Substitutions in a minibinder against a bacterial Pleckstrin homology domain

The surface covered by the binder ran from a helical segment bearing aromatic side chains, across strands with aliphatic residues and a histidine, to the adjoining loops. It belonged to a bacterial Pleckstrin homology domain-containing protein from Actinomycetes, possibly represented here by a single domain. The 67-residue binder met it with two helices and an N-terminal loop.

Target sequence: MATVMITSGSITIEFGTWERIFTGRARHTIPLRAVRQAVTTDQPLRIPHGARKGLTVSGHTKIGVWGIYGGPRQLVSANRNLPGVHLLLDRASSGGEFDEVVLSIPDADRFVEALRAEAA

Starting binder sequence: SNEGIAGLSVREMVRGFVSFVRSIIRSIRELIEEGSERSLREAEAAARDILEFIAAAYRILVRKANQ

Folding the sequences together gives this model.
Amino acid sequence: MATVMITSGSITIEFGTWERIFTGRARHTIPLRAVRQAVTTDQPLRIPHGARKGLTVSGHTKIGVWGIYGGPRQLVSANRNLPGVHLLLDRASSGGEFDEVVLSIPDADRFVEALRAEAA
Amino acid sequence: SNEGIAGLSVREMVRGFVSFVRSIIRSIRELIEEGSERSLREAEAAARDILEFIAAAYRILVRKANQ
Repeated sequence: MATVMITSGSITIEFGTWERIFTGRARHTIPLRAVRQAVTTDQPLRIPHGARKGLTVSGHTKIGVWGIYGGPRQLVSANRNLPGVHLLLDRASSGGEFDEVVLSIPDADRFVEALRAEAA
Repeated sequence: SNEGIAGLSVREMVRGFVSFVRSIIRSIRELIEEGSERSLREAEAAARDILEFIAAAYRILVRKANQ
């Protein structure tokens, strides 16, 4: 399961052991200024779409990158029965790789509140 | 910590593998307990996907252990 923290103007995502294999990275950092919108979701598995490079276990887990041949490029670590956060990004400001992030995390509402407080 | 794929130990990978598989098996059991035709089809699809993952993970773990 991925973990997230907000540190000094950035969001840092750290991936677990097998998530690193499927996302191709141990961590990903996003400047707060690149976040156009952050919302919680009860159905994070429904958000990824398009071609993917990663893991899908039907109805249970999606980990990797979606949108690789077109559409929004999405960094994903999502699990059944764990609500998540959906971040809409300004791609240029976030390093040019991703348009969206979808993560299942504990206390997703608390994370979104903290993110909005840092952005004020 | 900055851990690329080359920085993962076999022990860490095995622990993560076990934890990951256990969580998915729990979810499949919940679908089987639901018992609807739709839930049972979903459980079957997930079981196929996890078996493919287990086979791939075994090859990755063996390769890592032989380094």

All structures and outcomes described here came from computed predictions, and none was measured. Each mutant was made from the best design so far and compared with it.

The first mutant had methionine in place of Ala46, which lay in the binder's second helix against target His60. The substitution was predicted to strengthen binding and was kept. Met46 reached target Gly59 as well as His60, suggesting that the longer side chain filled space left by alanine. Binder Ser23 and Asp49 gained hydrogen bonds to target His60 and Ser58, respectively, while binder Phe20, Ser27 and Leu31 lost some packing.

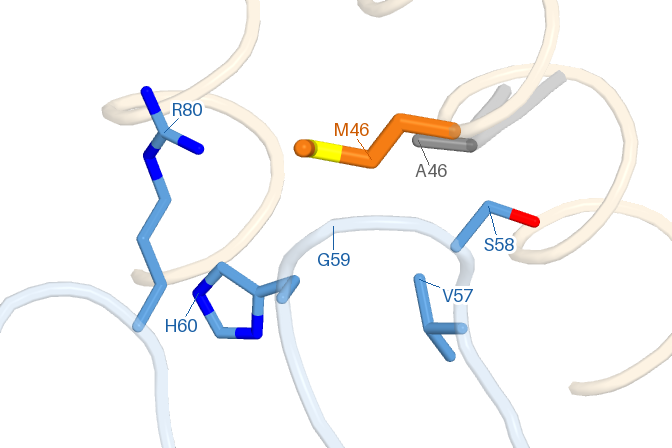
Methionine (orange) in place of binder Ala46 (gray), with target Val57, Ser58, Gly59, His60 and Arg80 in blue. Here and below, any dashes link polar atoms that lie close in one sampled model; some don't hold up in repeat predictions, and the text doesn't count them.

Isoleucine was then put in place of Leu61, which rested on target Trp18 near the end of the second helix. This mutant came out ahead in the prediction and became the best design so far. Ile61 still touched Trp18, and the backbone of the binder's N-terminal loop gained hydrogen bonds to target Arg20 and Gly24. The different branching may have shifted how the binder sat.

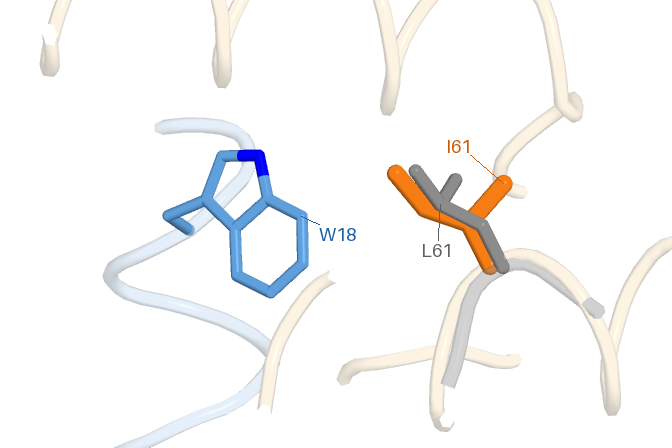
Isoleucine in place of binder Leu61, with target Trp18.

The next mutant carried phenylalanine in place of Leu8, a loop residue lying against target Thr17, Arg20 and Ile21. It was predicted to weaken binding and was set aside. Phe8 did not reach Ile21, and binder Gly4 lost its backbone hydrogen bond to target Gly24. The rigid ring probably fitted this spot less well than leucine.

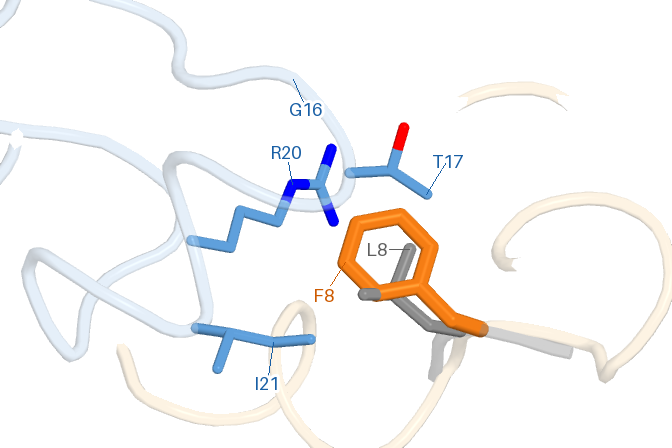
Phenylalanine in place of binder Leu8, with target Gly16, Thr17, Arg20 and Ile21.

Aspartate was tried in place of Phe53, whose ring extended from the second helix to target Trp18, Phe22 and Leu55. The substitution was predicted to be highly damaging. Of those partners Asp53 retained only Leu55, and binder Met13 and Ile60 also lost interactions with Trp18. The likely cause was the exchange of a large nonpolar surface for a charge that would be costly to bury.

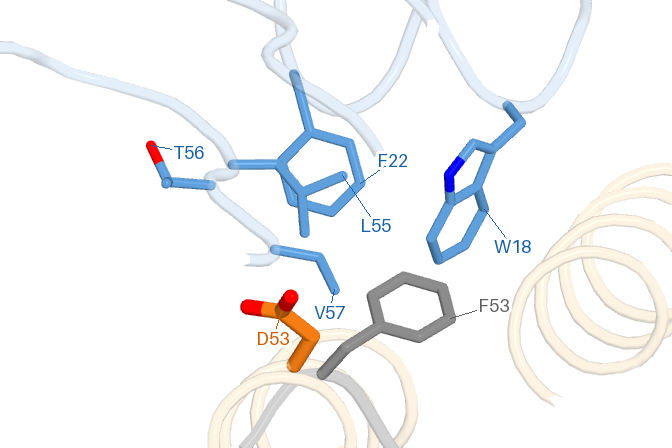
Aspartate in place of binder Phe53, with target Trp18, Phe22 and Leu55 to Val57.

In the first helix, histidine was put in place of Ile24, which touched target Val57 and His60. The mutant came out behind in the prediction. His24 kept these neighbours and formed hydrogen bonds to target His60 and Thr61, while binder Ser27 replaced Ser23 in bonding to His60. The added polar contacts apparently did not make up for removing an aliphatic side chain beside Val57.

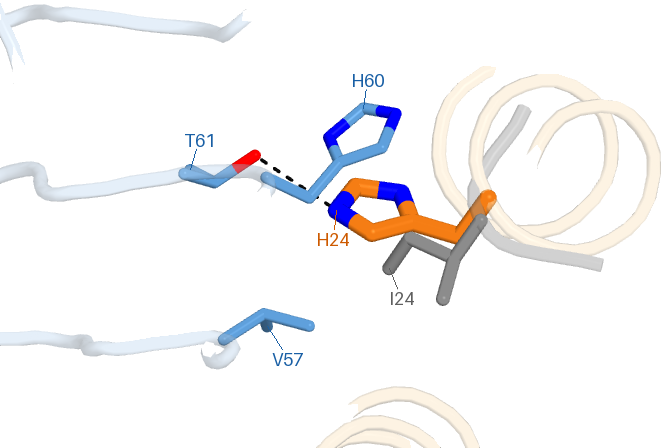
Histidine in place of binder Ile24, with target Val57, His60 and Thr61.

Another mutant had threonine in place of Met13, a first-helix residue whose backbone was hydrogen-bonded to target Trp18. It was predicted to weaken binding greatly. Thr13 kept that bond and touched Trp18, but binder Gly4 lost its hydrogen bonds to target Arg20 and Gly24. A short, beta-branched side chain may have disturbed the helix and the loop preceding it.

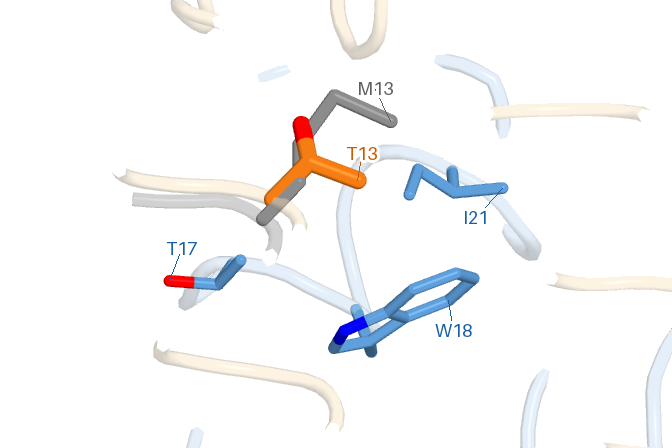
Threonine in place of binder Met13, with target Thr17, Trp18 and Ile21.

Tyrosine was placed at the position of Asp49, a second-helix residue that touched target Val57 and formed a hydrogen bond with the backbone of target Ser58. This mutant fell far behind in the prediction. It could not be placed reliably on the target, so its contacts were unknown. Tyrosine was probably too large to reproduce aspartate's close approach to the backbone.

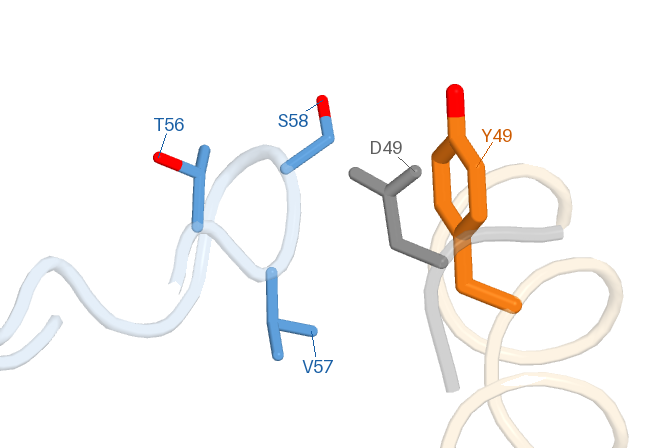
Tyrosine in place of binder Asp49, with target Thr56, Val57 and Ser58.

Methionine was next tried in place of Phe20, which reached from the first helix to target Leu55 and Thr61. The substitution was predicted to be advantageous and joined Met46 and Ile61 in the best design so far. Met20 left those partners for target Trp18. Its flexible chain may have completed the nonpolar packing around the indole ring.

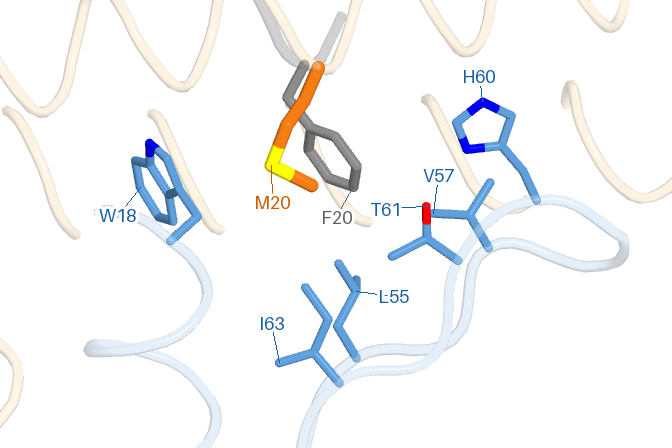
Methionine in place of binder Phe20, with target Trp18, Leu55, Val57, His60, Thr61 and Ile63.

The following mutant had proline in place of Asp49, the binder's partner for target Val57 and the Ser58 backbone. It was predicted to be severely damaging, and no dependable model of the complex emerged. Proline lacks the carboxylate and tends to break helices, and either property could have contributed.

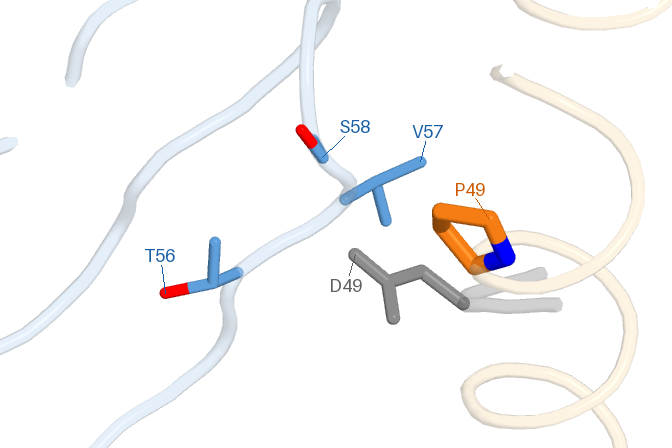
Proline in place of binder Asp49, with target Thr56, Val57 and Ser58.

In the N-terminal loop, aspartate was put in place of Glu3, which only grazed target Arg20 and Gly24. The substitution was predicted to be neutral and was not kept. Asp3 remained at the margin near Gly24, where shortening an acidic side chain presumably mattered little.

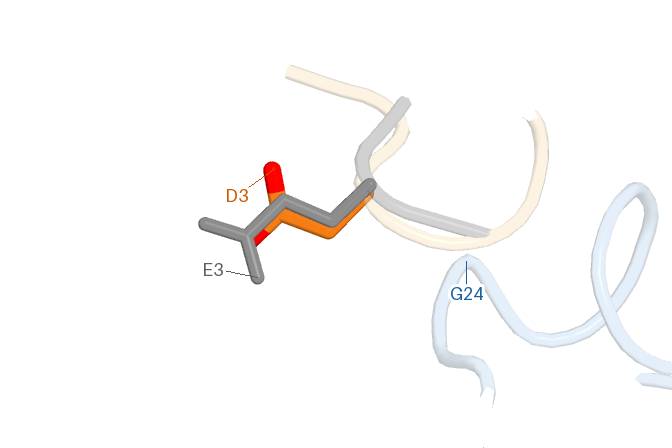
Aspartate in place of binder Glu3, with target Gly24.

Glutamate was then tried in place of Met46, which lay against target Gly59 and His60. The mutant came out far behind in the prediction. Glu46 touched target Val57 instead, and binder Met13 and Ala57 lost interactions with target Trp18, although binder Ser27 gained a hydrogen bond to target Arg80. A carboxylate seemed a poor replacement for methionine's nonpolar packing.

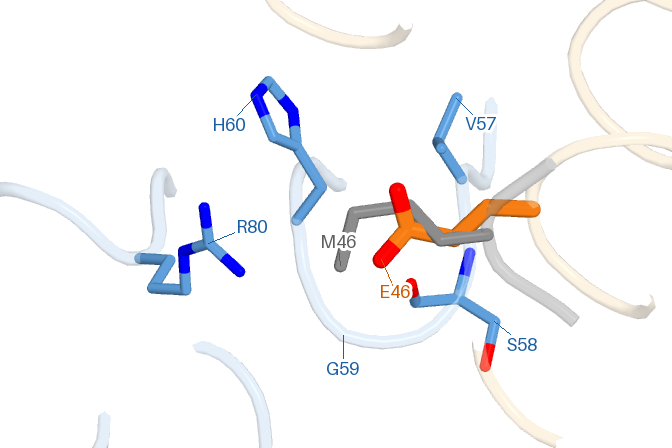
Glutamate in place of binder Met46, with target Val57 to His60 and Arg80.

Phenylalanine in place of Leu8 was tested again, now with binder Met20 present and the leucine still touching target Thr17, Arg20 and Ile21. It was again predicted to weaken binding. The ring traded target Ile21 for Gly16, binder Met13 also lost Ile21, and binder Gly4 lost its backbone hydrogen bonds. In both settings, the aromatic residue appeared to unsettle the loop.

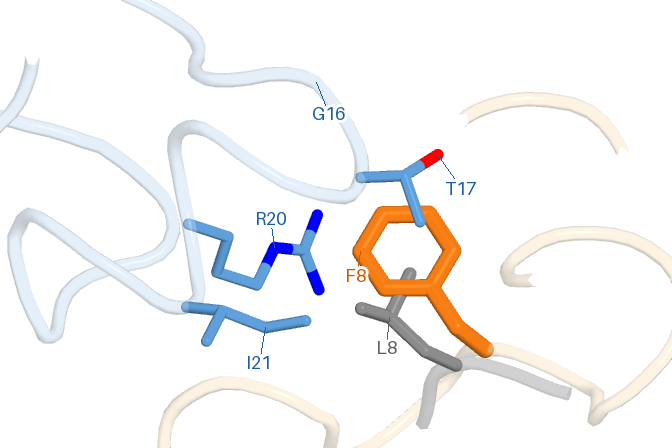
Phenylalanine in place of binder Leu8, beside target Gly16, Thr17, Arg20 and Ile21.

The next mutant carried asparagine in place of Asp49, which still engaged target Val57 and the Ser58 backbone. It was predicted to weaken binding sharply. Asn49 preserved both interactions and added packing against Ser58, so the contacts did not explain the result. Taken with the tyrosine and proline mutants, it suggested a need for the charged carboxylate itself.

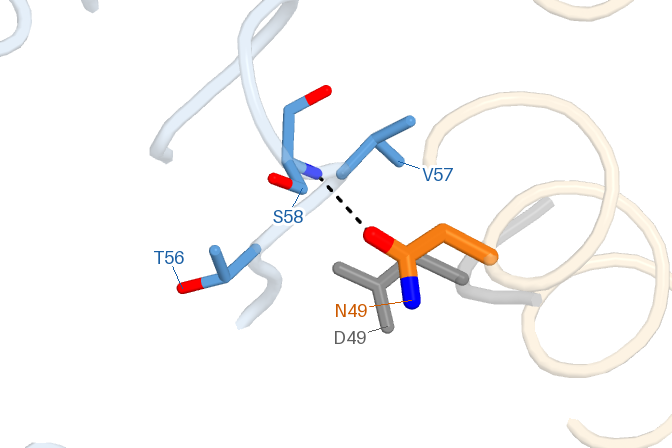
Asparagine in place of binder Asp49, with target Thr56, Val57 and Ser58.

A double mutant combined arginine in place of Ala6 with leucine in place of Ile50. Ala6, in the loop, was hydrogen-bonded through its backbone to target Arg20, and Ile50, in the second helix, only brushed target Val57. The pair was predicted to strengthen binding, and both substitutions were carried forward. The contacts were unchanged and offered no explanation, and neither substitution could be credited alone.

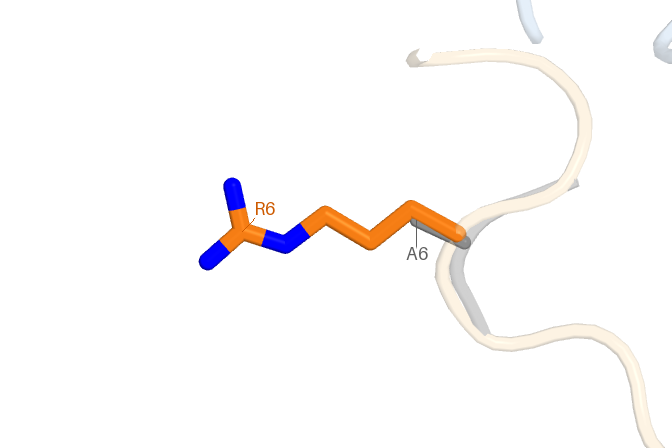
Arginine in place of binder Ala6, with no target residue near enough to be drawn.

Glutamine was put in place of Glu3, which made only glancing contact with target Gly24. The substitution was predicted to be tolerated, without benefit, and glutamate was retained. Gln3 stayed peripheral. Binder Asn2 gained a hydrogen bond to the backbone of target Ile21, perhaps offset by binder Arg38 approaching the like charge of target Arg46.

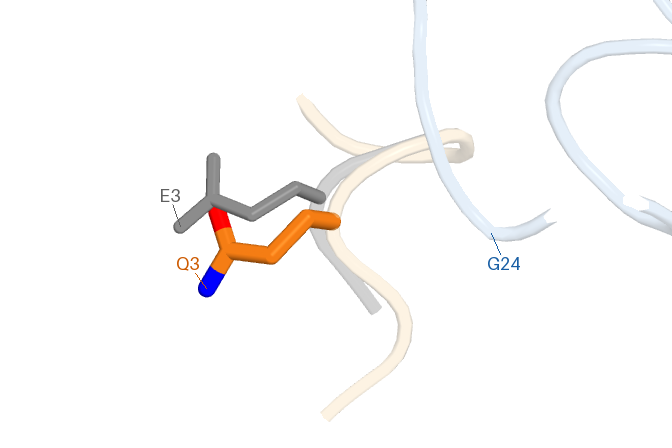
Glutamine in place of binder Glu3, with target Gly24.

Another mutant had phenylalanine in place of Gly16, a first-helix residue that scarcely reached target Trp18. It was predicted to be highly damaging. Phe16 lay against target Thr17 and Trp18, but binder Met13 lost its packing with target Trp18 and Ile21, and binder Leu8 also left Ile21. The added ring probably crowded its neighbours out of position.

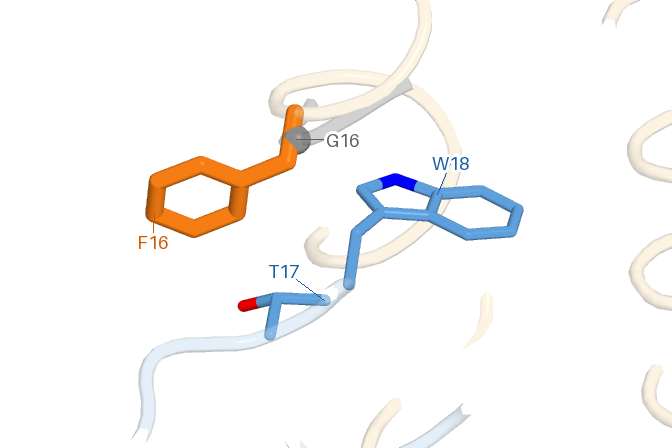
Phenylalanine in place of binder Gly16, with target Thr17 and Trp18.

Methionine was tried in place of Leu50, which sat at the fringe of target Val57. The mutant came out about level in the prediction, and leucine stayed. Met50 made equally little contact, which may be why the two nonpolar residues were interchangeable.

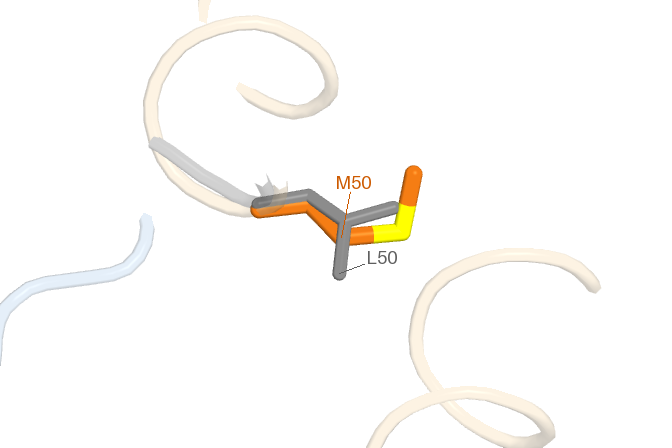
Methionine in place of binder Leu50, with no target residue near enough to be drawn.

Tyrosines were then put in place of both Leu31 and Ala57. Leu31, in the first helix, only skimmed target Arg80, whereas Ala57, in the second, sat against target Trp18. The pair was predicted to weaken binding greatly, and the binder's position on the target became uncertain. A clash between Tyr57 and Trp18 was plausible, but the two substitutions were not tested separately.

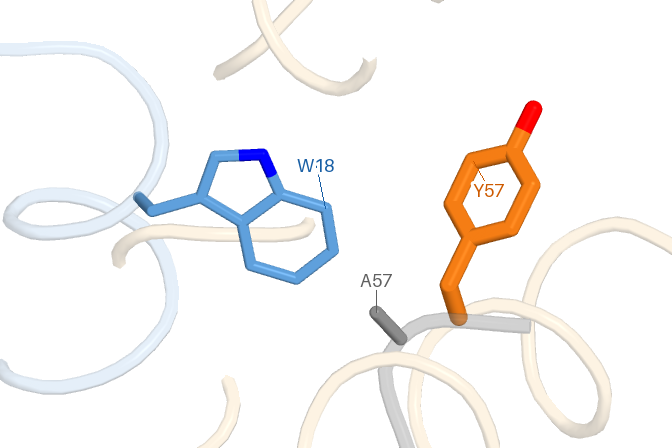
Tyrosine in place of binder Ala57, overlaid on the earlier design's pose, with target Trp18.

Phenylalanine was tried in place of Met46, the binder residue covering target Gly59 and His60. The mutant came out far behind in the prediction. Phe46 kept both partners and added target Ser58, binder Ser27 gained a hydrogen bond to His60, and binder Ile60 lost contact with target Ile21. These changes hardly explained so large an effect, though a rigid ring may have adapted to the site less well than methionine.

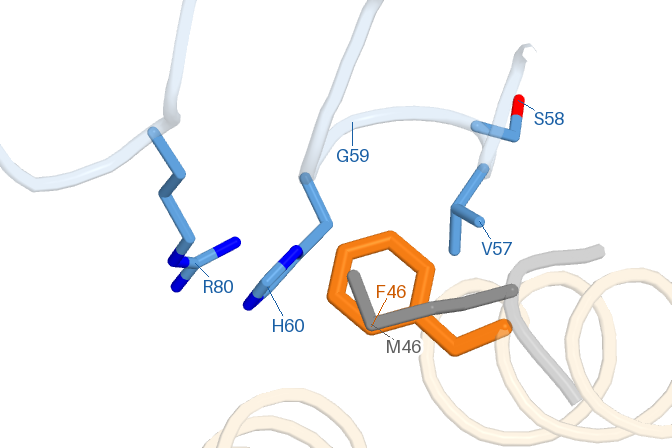
Phenylalanine in place of binder Met46, with target Val57 to His60 and Arg80.

The best design overall carried Arg6, Met20, Met46, Leu50 and Ile61, and it came out far ahead of the starting design in the prediction, with a confidently modelled interface.

Final binder sequence: SNEGIRGLSVREMVRGFVSMVRSIIRSIRELIEEGSERSLREAEAMARDLLEFIAAAYRIIVRKANQ

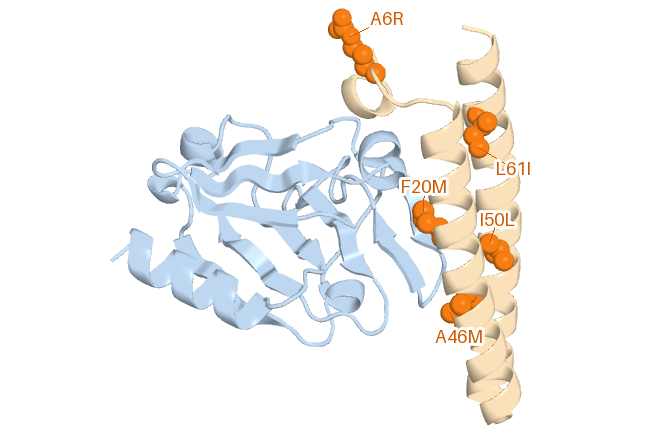
The final complex, with the target in pale blue, the binder in pale orange and side chains that differ from the start as orange spheres.

The predictions favored a binder that surrounded target Trp18 with nonpolar side chains, supplied by Met13, Phe17, Met20, Phe53, Ala57, Ile60 and Ile61. Binder Phe53 also reached target Phe22 and Leu55, while methionine was preferred to phenylalanine at binder position 20, and isoleucine to leucine at 61. Along target Val57 to His60, they favored aliphatic Ile24, flexible Met46 and an Asp49 hydrogen-bonded to the target Ser58 backbone, with binder Ser23 bonding to His60. In the binder's loop, Ile5 and Leu8 covered target Ile21, and the backbone bonded to target Arg20 and Gly24.

Conservative changes at the peripheral binder positions 3 and 50 were predicted to be tolerated. The predictions disfavored acidic residues at binder positions 46 and 53, histidine at 24, threonine at 13, phenylalanine at 8, 16 or 46, paired tyrosines at 31 and 57, and every tested replacement of Asp49, even asparagine.